The target is a toxin from Corynebacterium.

Target sequence: MFGDVERFSVMMGCMIRLLPSALRHGIEKSDILQAWNRPIASFTERDDPLKVIRLGFDSHARLLEVGGEIYSDGQQKIFHAMVARRVYTERIGWR

Starting minibinder sequence: NQKFSKKEIKLIRKIVLSFFISMIDYINELKELAALIKELKGSGGKELKEAKEQFKKTKKRLKNLIKAFKRALKSDPVLMQVYKKLLQ

Folding the sequences together gives this model.
């Protein structure tokens, strides 16, 4: 993954969009993208459109939960990001 | 000798690999930015300034990630053990 939104957009053709709701908990955009693109776990919430929660680490070694939708045309919208809540950390056995 | 389940070991391996892959991503970005900065030195301007700022930001993120991983290794003996095995 690229570290900056601008460079990320050039390389990937900008198919990933972070919605304002994803920034509500103060997680930096680059940390959100790191967790989204390099997850250690993924859970499907719904299939049409594909709605998933991904768990991944950020640059501060925090486990994040990142919610997004993946569309059939390849577009991805990230609508949620925060430090992972216990329901998810317990689900993967993380202490 | 360890009393950890196979599920726990598998999760810990994923965690260690996640940190390594993220570090590699940052290293590759820094290499690309260094090449870009070299290309722009002749022309200068806004693009050169922005590339240098992004290089500094990405380098700081890599440094922080390495530091956070080292801290996790010191605080978690199982994580350290799995890390040592991956280096073999």
């Amino acid at each position: 993954m690229f570290g900056d939104v601008e460079r990320f957009s050039v390389m990937m053709g900008c198919m990933i969009r972070l919605l304002p709701s994803a920034l509500r908990h103060g997680i930096e955009k680059s940390d959100i993208l790191q967790a989204w693109n390099r997850p250690i776990a993924s859970f499907t919430e719904r299939d049409d459109p594909l709605k998933v929660i991904r768990l991944g680490f950020d640059s501060h070694a925090r486990l994040l939960e990142v919610g997004g939708e993946i569309y059939s045309d390849g577009q991805q919208k990230i609508f949620h990001a925060m430090v992972a809540r216990r329901v998810y950390t317990e689900r993967i056995g993380w202490r | 000798n360890q009393k950890f389940s196979k599920k726990e070991i598998k999760l810990i391996r994923k965690i260690v690999l996640s940190f390594f892959i993220s570090m590699i991503d940052y290293i590759n970005e820094l290499k690309e930015l260094a090449a870009l900065i070299k290309e722009l030195k002749g022309s200068g301007g806004k693009e050169l300034k922005e590339a240098k700022e992004q290089f500094k930001k990405t380098k700081k993120r890599l440094k922080n990630l390495i530091k956070a991983f080292k801290r996790a290794l010191k605080s978690d003996p199982v994580l350290m053990q799995v890390y040592k095995k991956l280096l073999q």

All structures and effects on binding described here are computed by a prediction model, not measured in a laboratory.

## Candidate 1

Lys14Trp + Gln54Tyr, on the binder's first and second helices respectively, ranks far lower than the starting design. Lys14 originally grazes target Ile40, and Gln54 rests against target Asp4. With aromatic rings at both positions, the binder can no longer be placed reliably on the target. The added bulk may be hard to accommodate, but neither mutation can be blamed individually.

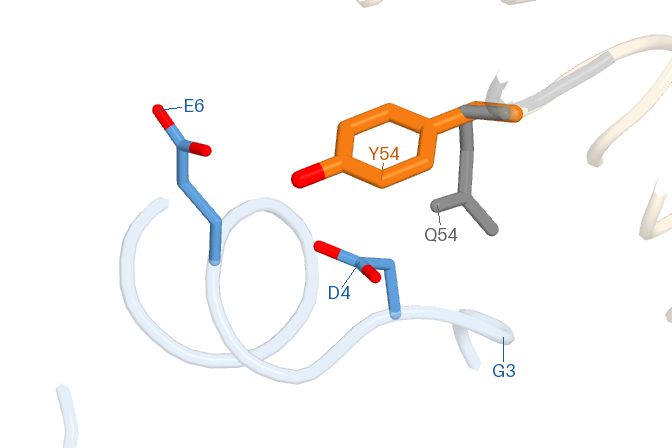
Gln54Tyr is overlaid on the earlier pose near target Gly3, Asp4 and Glu6, with the old side chain gray, the new one orange and target residues blue. In every panel, a dashed line is a polar contact in that particular model; the description keeps to bonds found in a majority of the models.

## Candidate 2

Arg61Phe, on the second helix, is predicted to be very harmful. In the starting design, Arg61 forms salt bridges with target Glu28 and Asp31, and both hydrogen-bonds to and lies against target Ser30. Phenylalanine offers neither a charge nor a side-chain hydrogen-bond donor to this acidic patch, which probably explains why no dependable complex emerges.

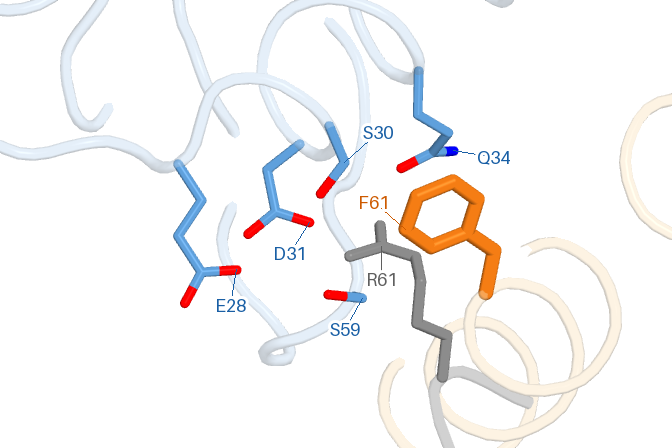
Arg61Phe is shown with target Glu28, Ser30 and Asp31.

## Candidate 3

With Asp25Ile on the first helix, the design is expected to be a much weaker binder. Asp25 pairs with the positive charge of target Arg38, something the hydrocarbon side chain of isoleucine cannot do. The mutant's position on the target is uncertain, suggesting that this salt bridge helps hold the helix in place.

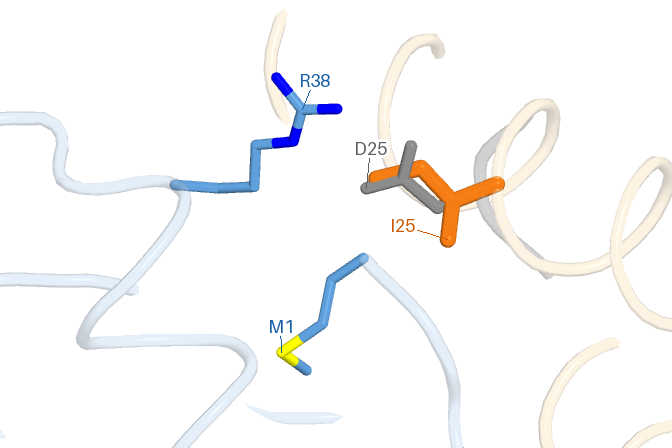
Asp25Ile is superimposed on the earlier pose beside target Met1 and Arg38.

## Candidate 4

Ile21Gln + Arg61Ser ranks far worse than the starting design. On the first helix, a polar amide replaces the nonpolar group that leans on target Arg38. On the second, serine is uncharged and probably too short to reach target Glu28 and Asp31. The prediction settles on no clear binding mode, and either mutation or both could be responsible.

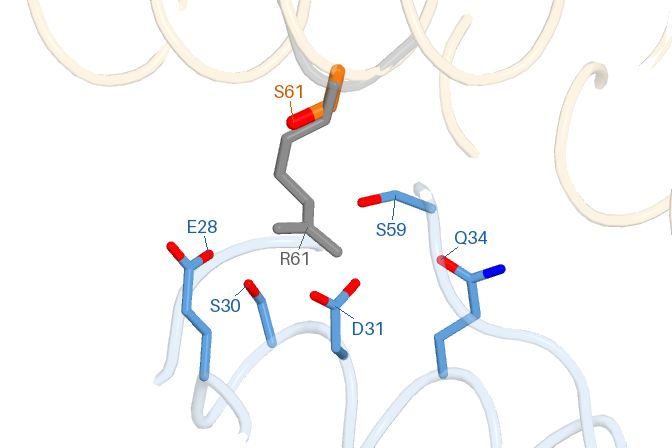
Arg61Ser is laid onto the earlier pose near target Glu28, Ser30 and Asp31.

## Candidate 5

Leu11Phe, early in the first helix, is expected to hurt considerably. Leu11 nestles against target Ile92 and Trp94, whereas the mutant has no trustworthy placement from which to read contacts. Both side chains are hydrophobic, so the likely difficulty is shape: a broad, rigid ring may not fit where a branched chain does.

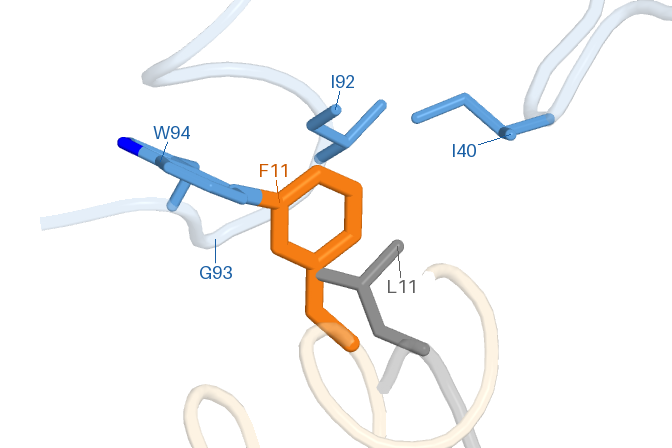
Leu11Phe appears with target Ile40, Ile92 and Trp94.

## Candidate 6

Ile21Leu, on the first helix, ranks far higher than the starting design and becomes the running best. Both isomers lie against target Arg38, but leucine branches one carbon farther from the backbone and generally suits a helix better.

Elsewhere, binder Leu65 exchanges target Ser59 for Gln34, binder Ser22 loses its hydrogen bond to target Gln34, and binder Ala68 loses contact with target Ala61. These changes do not readily explain so large a gain, though a steadier helix or a better fit along the arginine might.

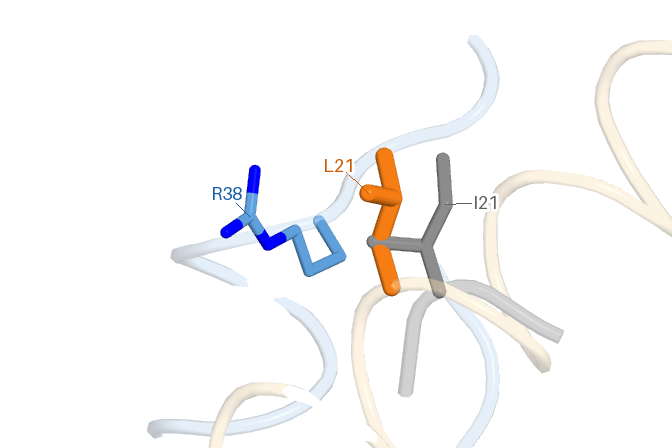
Ile21Leu is shown next to target Arg38.

## Candidate 7

Adding Ala72Leu on the second helix is predicted to be helpful, and it joins Ile21Leu in the running best. Alanine makes no lasting contact with the target, while leucine reaches target Ala61 and Trp94. Binder Tyr26 also regains packing against target Gln34. The longer side chain at position 72 plausibly extends the hydrophobic cluster that binder Leu11, Ile15 and Phe19 form with the target.

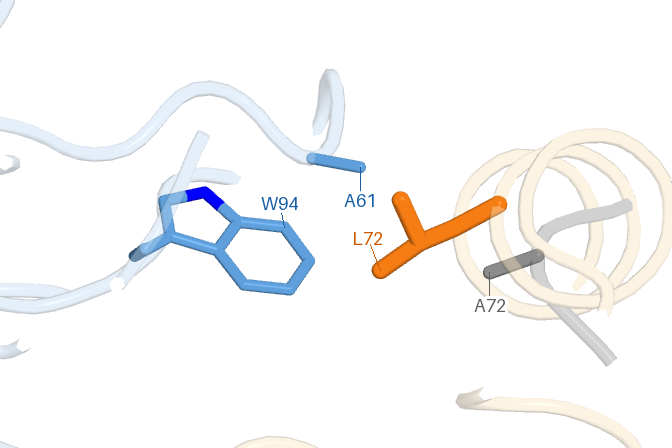
Ala72Leu is drawn with target Ala61 and Trp94.

## Candidate 8

Asn64Thr, on the second helix, ranks about level with the running best and is not kept. Asparagine only brushes target Ser59. Threonine sits against both Ser59 and His60 of the target, and binder Leu65 also picks up that serine. Extra contact with this target loop apparently adds little.

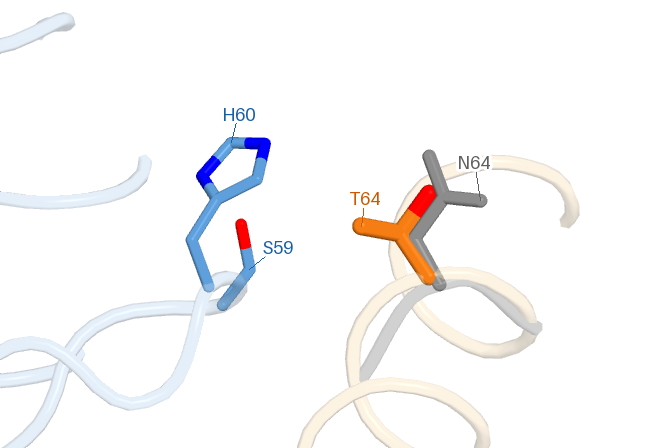
Asn64Thr is shown beside target Ser59 and His60.

## Candidate 9

Ser18Glu + Arg61Asn is expected to give a much weaker binder than the running best. On the first helix, Ser18 lightly touches target Arg38, Ile40 and Phe57, and glutamate makes fuller contact with the first two. On the second, Asn61 hydrogen-bonds to target Ser30 but lacks arginine's salt bridges to target Glu28 and Asp31. The binder shifts, and its Leu72 parts from target Ala61.

The lost charge pairs are a plausible cause, consistent with Arg61Phe, although the glutamate may contribute.

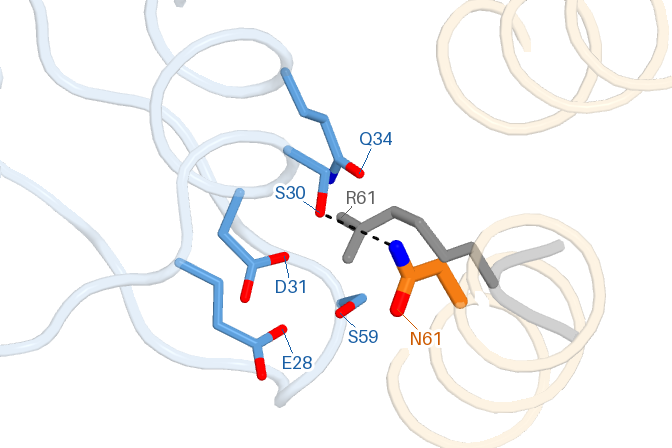
Arg61Asn appears with target Glu28, Ser30 and Asp31.

## Candidate 10

Ser18Trp + Leu21Trp, on neighboring turns of the first helix, ranks far lower than the running best. Unlike the small serine, Trp18 spreads across target Gln34, Arg38, Ile40, Phe57 and Asp58, and hydrogen-bonds to the backbone of that arginine. Trp21, however, only skims target Arg38, where leucine packs well.

Binder Ile15 also loses target Ile40, and binder Ser22 and Leu65 both lose target Gln34. The large rings seem to create local contact at the expense of the surrounding fit, though their effects cannot be separated.

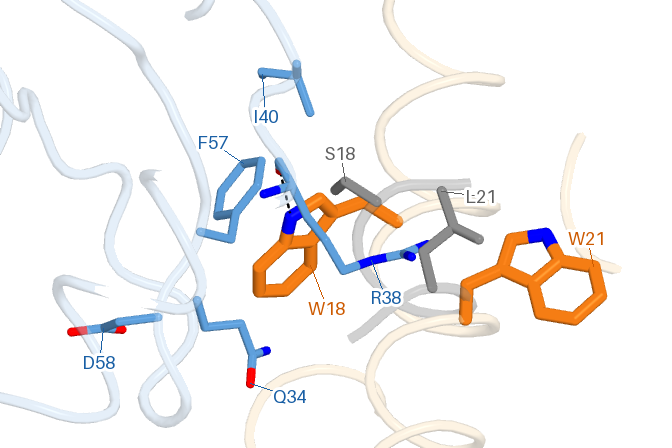
Ser18Trp + Leu21Trp is shown with target Gln34, Arg38, Ile40, Phe57 and Asp58.

## Candidate 11

On its own, Arg61Gln is predicted to be very harmful. Glutamine could in principle replace arginine's hydrogen bond to the backbone of target Ser30, but not the salt bridges to target Glu28 and Asp31. No reliable arrangement of the complex results. Polarity alone appears insufficient at this second-helix position, which probably needs arginine's charge and reach.

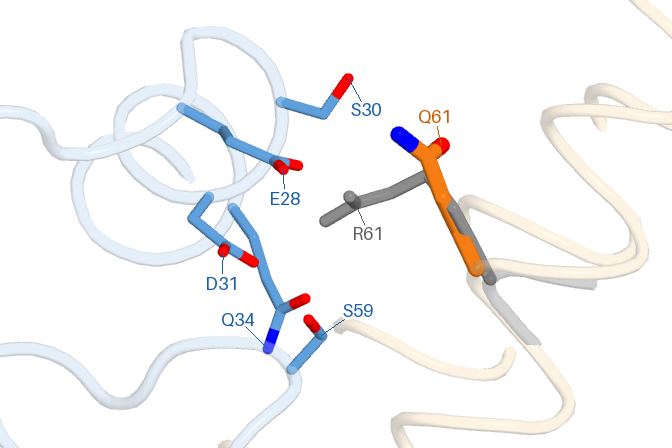
Arg61Gln is overlaid on the earlier pose near target Glu28, Ser30 and Asp31.

## Candidate 12

Ile12Ala + Lys57Met ranks better, and both mutations pass into the running best. Neither position 12 on the first helix nor position 57 on the second touches the target consistently, before or after. The new contacts arise elsewhere: binder Leu65 meets target Ser59, and Leu79 on the binder's third helix meets target Trp94. A small adjustment in how the helices sit together could be responsible, but neither mutation can be credited alone.

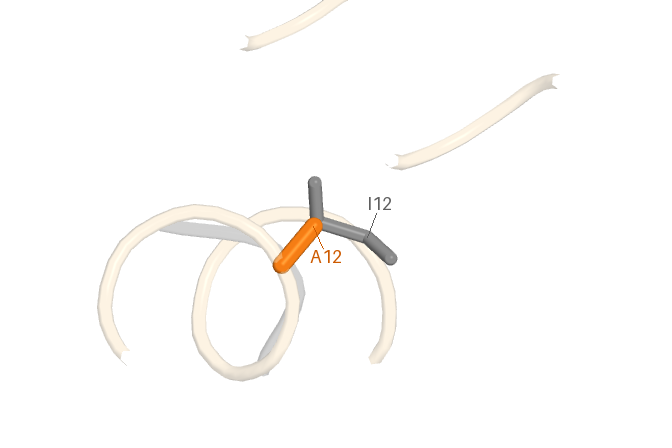
Ile12Ala is shown with no target residue near enough to draw.

## Candidate 13

Asn64Glu is predicted to be harmless but no help, so the running best stands. Asparagine makes glancing contact with target Ser59, and glutamate is similarly peripheral to target Ser59 and His60. The added charge finds no salt-bridge partner, which fits a tolerant second-helix position at the rim of the interface.

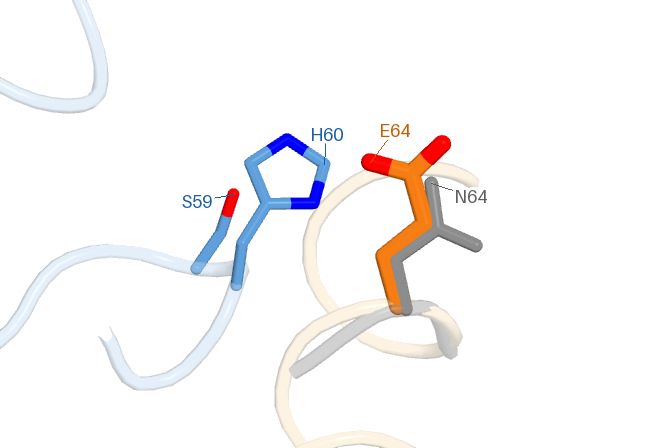
Asn64Glu is drawn beside target Ser59 and His60.

## Candidate 14

Glu32Ala, on the first helix, leaves the ranking essentially unchanged and is not carried forward. Neither side chain holds a persistent contact with the target. Both also suit a helix, so removing the carboxylate presumably costs little in either recognition or folding.

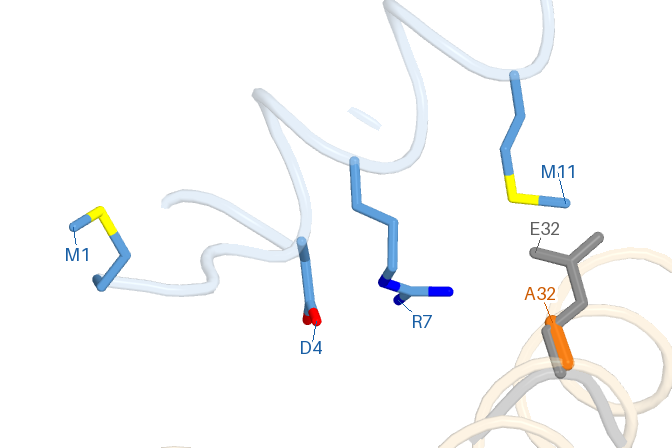
Glu32Ala is shown with target Met1, Asp4, Arg7 and Met11.

## Candidate 15

Lys14Asp is expected neither to help nor to hurt, and the lysine stays. In the running best, this first-helix residue lies against target Ile40, which the shorter aspartate scarcely reaches. That packing and the positive charge both seem dispensable.

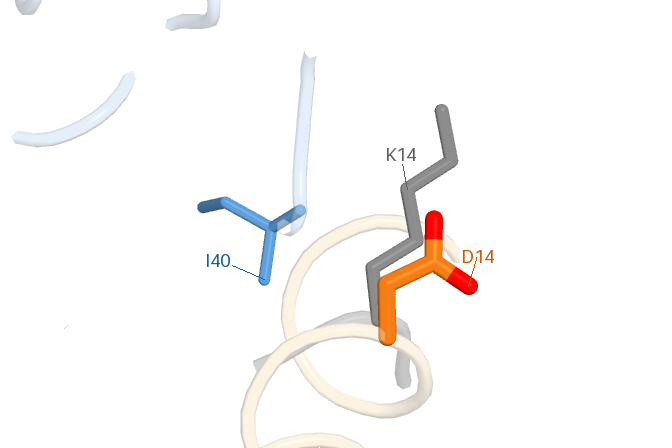
Lys14Asp appears next to target Ile40.

## Candidate 16

Phe19Lys, in the middle of the first helix, ranks far worse than the running best. The phenyl ring contacts target Phe57 and Ala61, while lysine retains only Phe57. Binder Leu72 also loses target Ala61, and a new hydrogen bond from binder Ser18 to the backbone of target Arg38 does not compensate. The likely penalty comes from putting a charged, flexible chain into a nonpolar cluster.

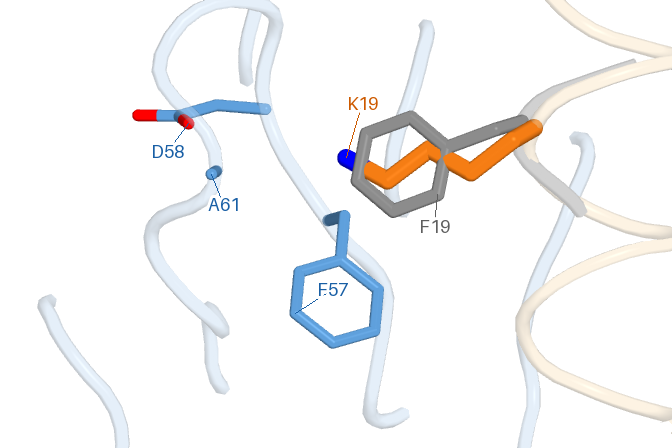
Phe19Lys is shown with target Phe57, Asp58 and Ala61.

## Candidate 17

Asn64Thr, now tried on the running best that includes Ile12Ala + Lys57Met, again ranks about the same and is not adopted. Threonine turns a marginal touch on target Ser59 into steady packing. As before, closer contact here seems to matter little.

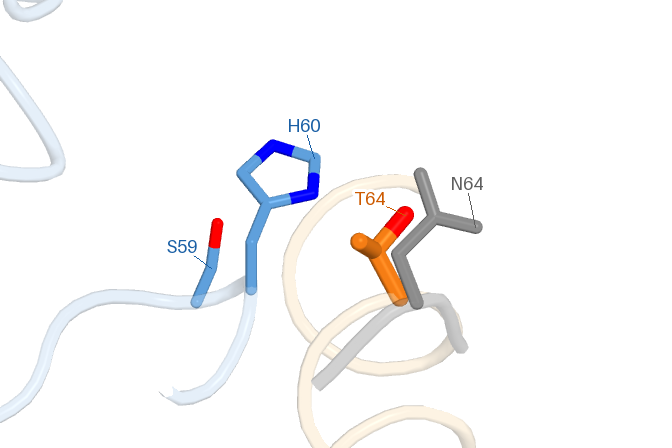
Asn64Thr is drawn with target Ser59 and His60.

## The overall best design

The best design carries Ile12Ala + Ile21Leu + Lys57Met + Ala72Leu. It ranks far higher than the starting design, and its interface is predicted with confidence.

Final sequence: NQKFSKKEIKLARKIVLSFFLSMIDYINELKELAALIKELKGSGGKELKEAKEQFKMTKKRLKNLIKAFKRLLKSDPVLMQVYKKLLQ

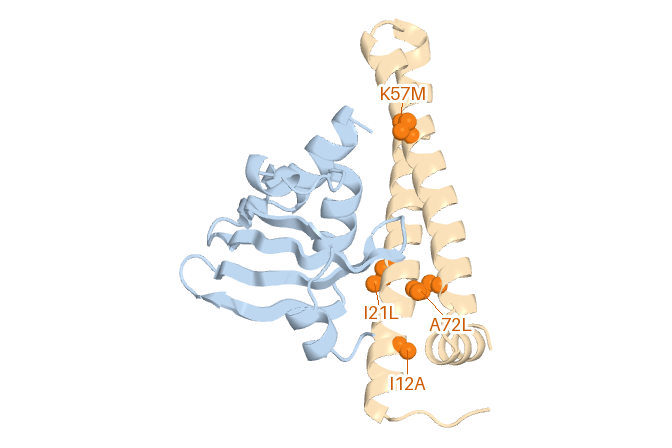
The whole final complex is shown with the target pale blue, the binder pale orange and the side chains that differ from the start as orange spheres.

## What the target wants from a binder

The predictions favor a well-fitted hydrophobic face over target Ile40, Phe57, Ala61, Ile92 and Trp94. Binder Leu11, Ile15 and Phe19 supply it from the first helix, supported by Ala68, Leu72 and Leu79. Leucine is preferred to phenylalanine at binder position 11 and to alanine at 72, and phenylalanine is strongly preferred to lysine at 19.

They also favor complementary charges beside that face. Target Arg38 is best served by aspartate at binder position 25, with leucine alongside at 21. Binder position 61 calls for arginine, since every candidate that replaces it ranks far lower. Its salt bridges to target Glu28 and Asp31 are the probable reason, although the final model shows only its packing against target Ser30. Further polar links, untested by mutation, join binder Tyr26 to target Gln34, and binder Ser75 and Asp76 to target Arg95.

There is latitude for aspartate at binder position 14, alanine at 32, and threonine or glutamate at 64. The predictions argue against removing the charges at 25 and 61, introducing one at 19, or adding paired aromatic rings at 18 and 21 or at 14 and 54. Added bulk appears to pay when it extends the nonpolar cluster without disturbing the contacts around it.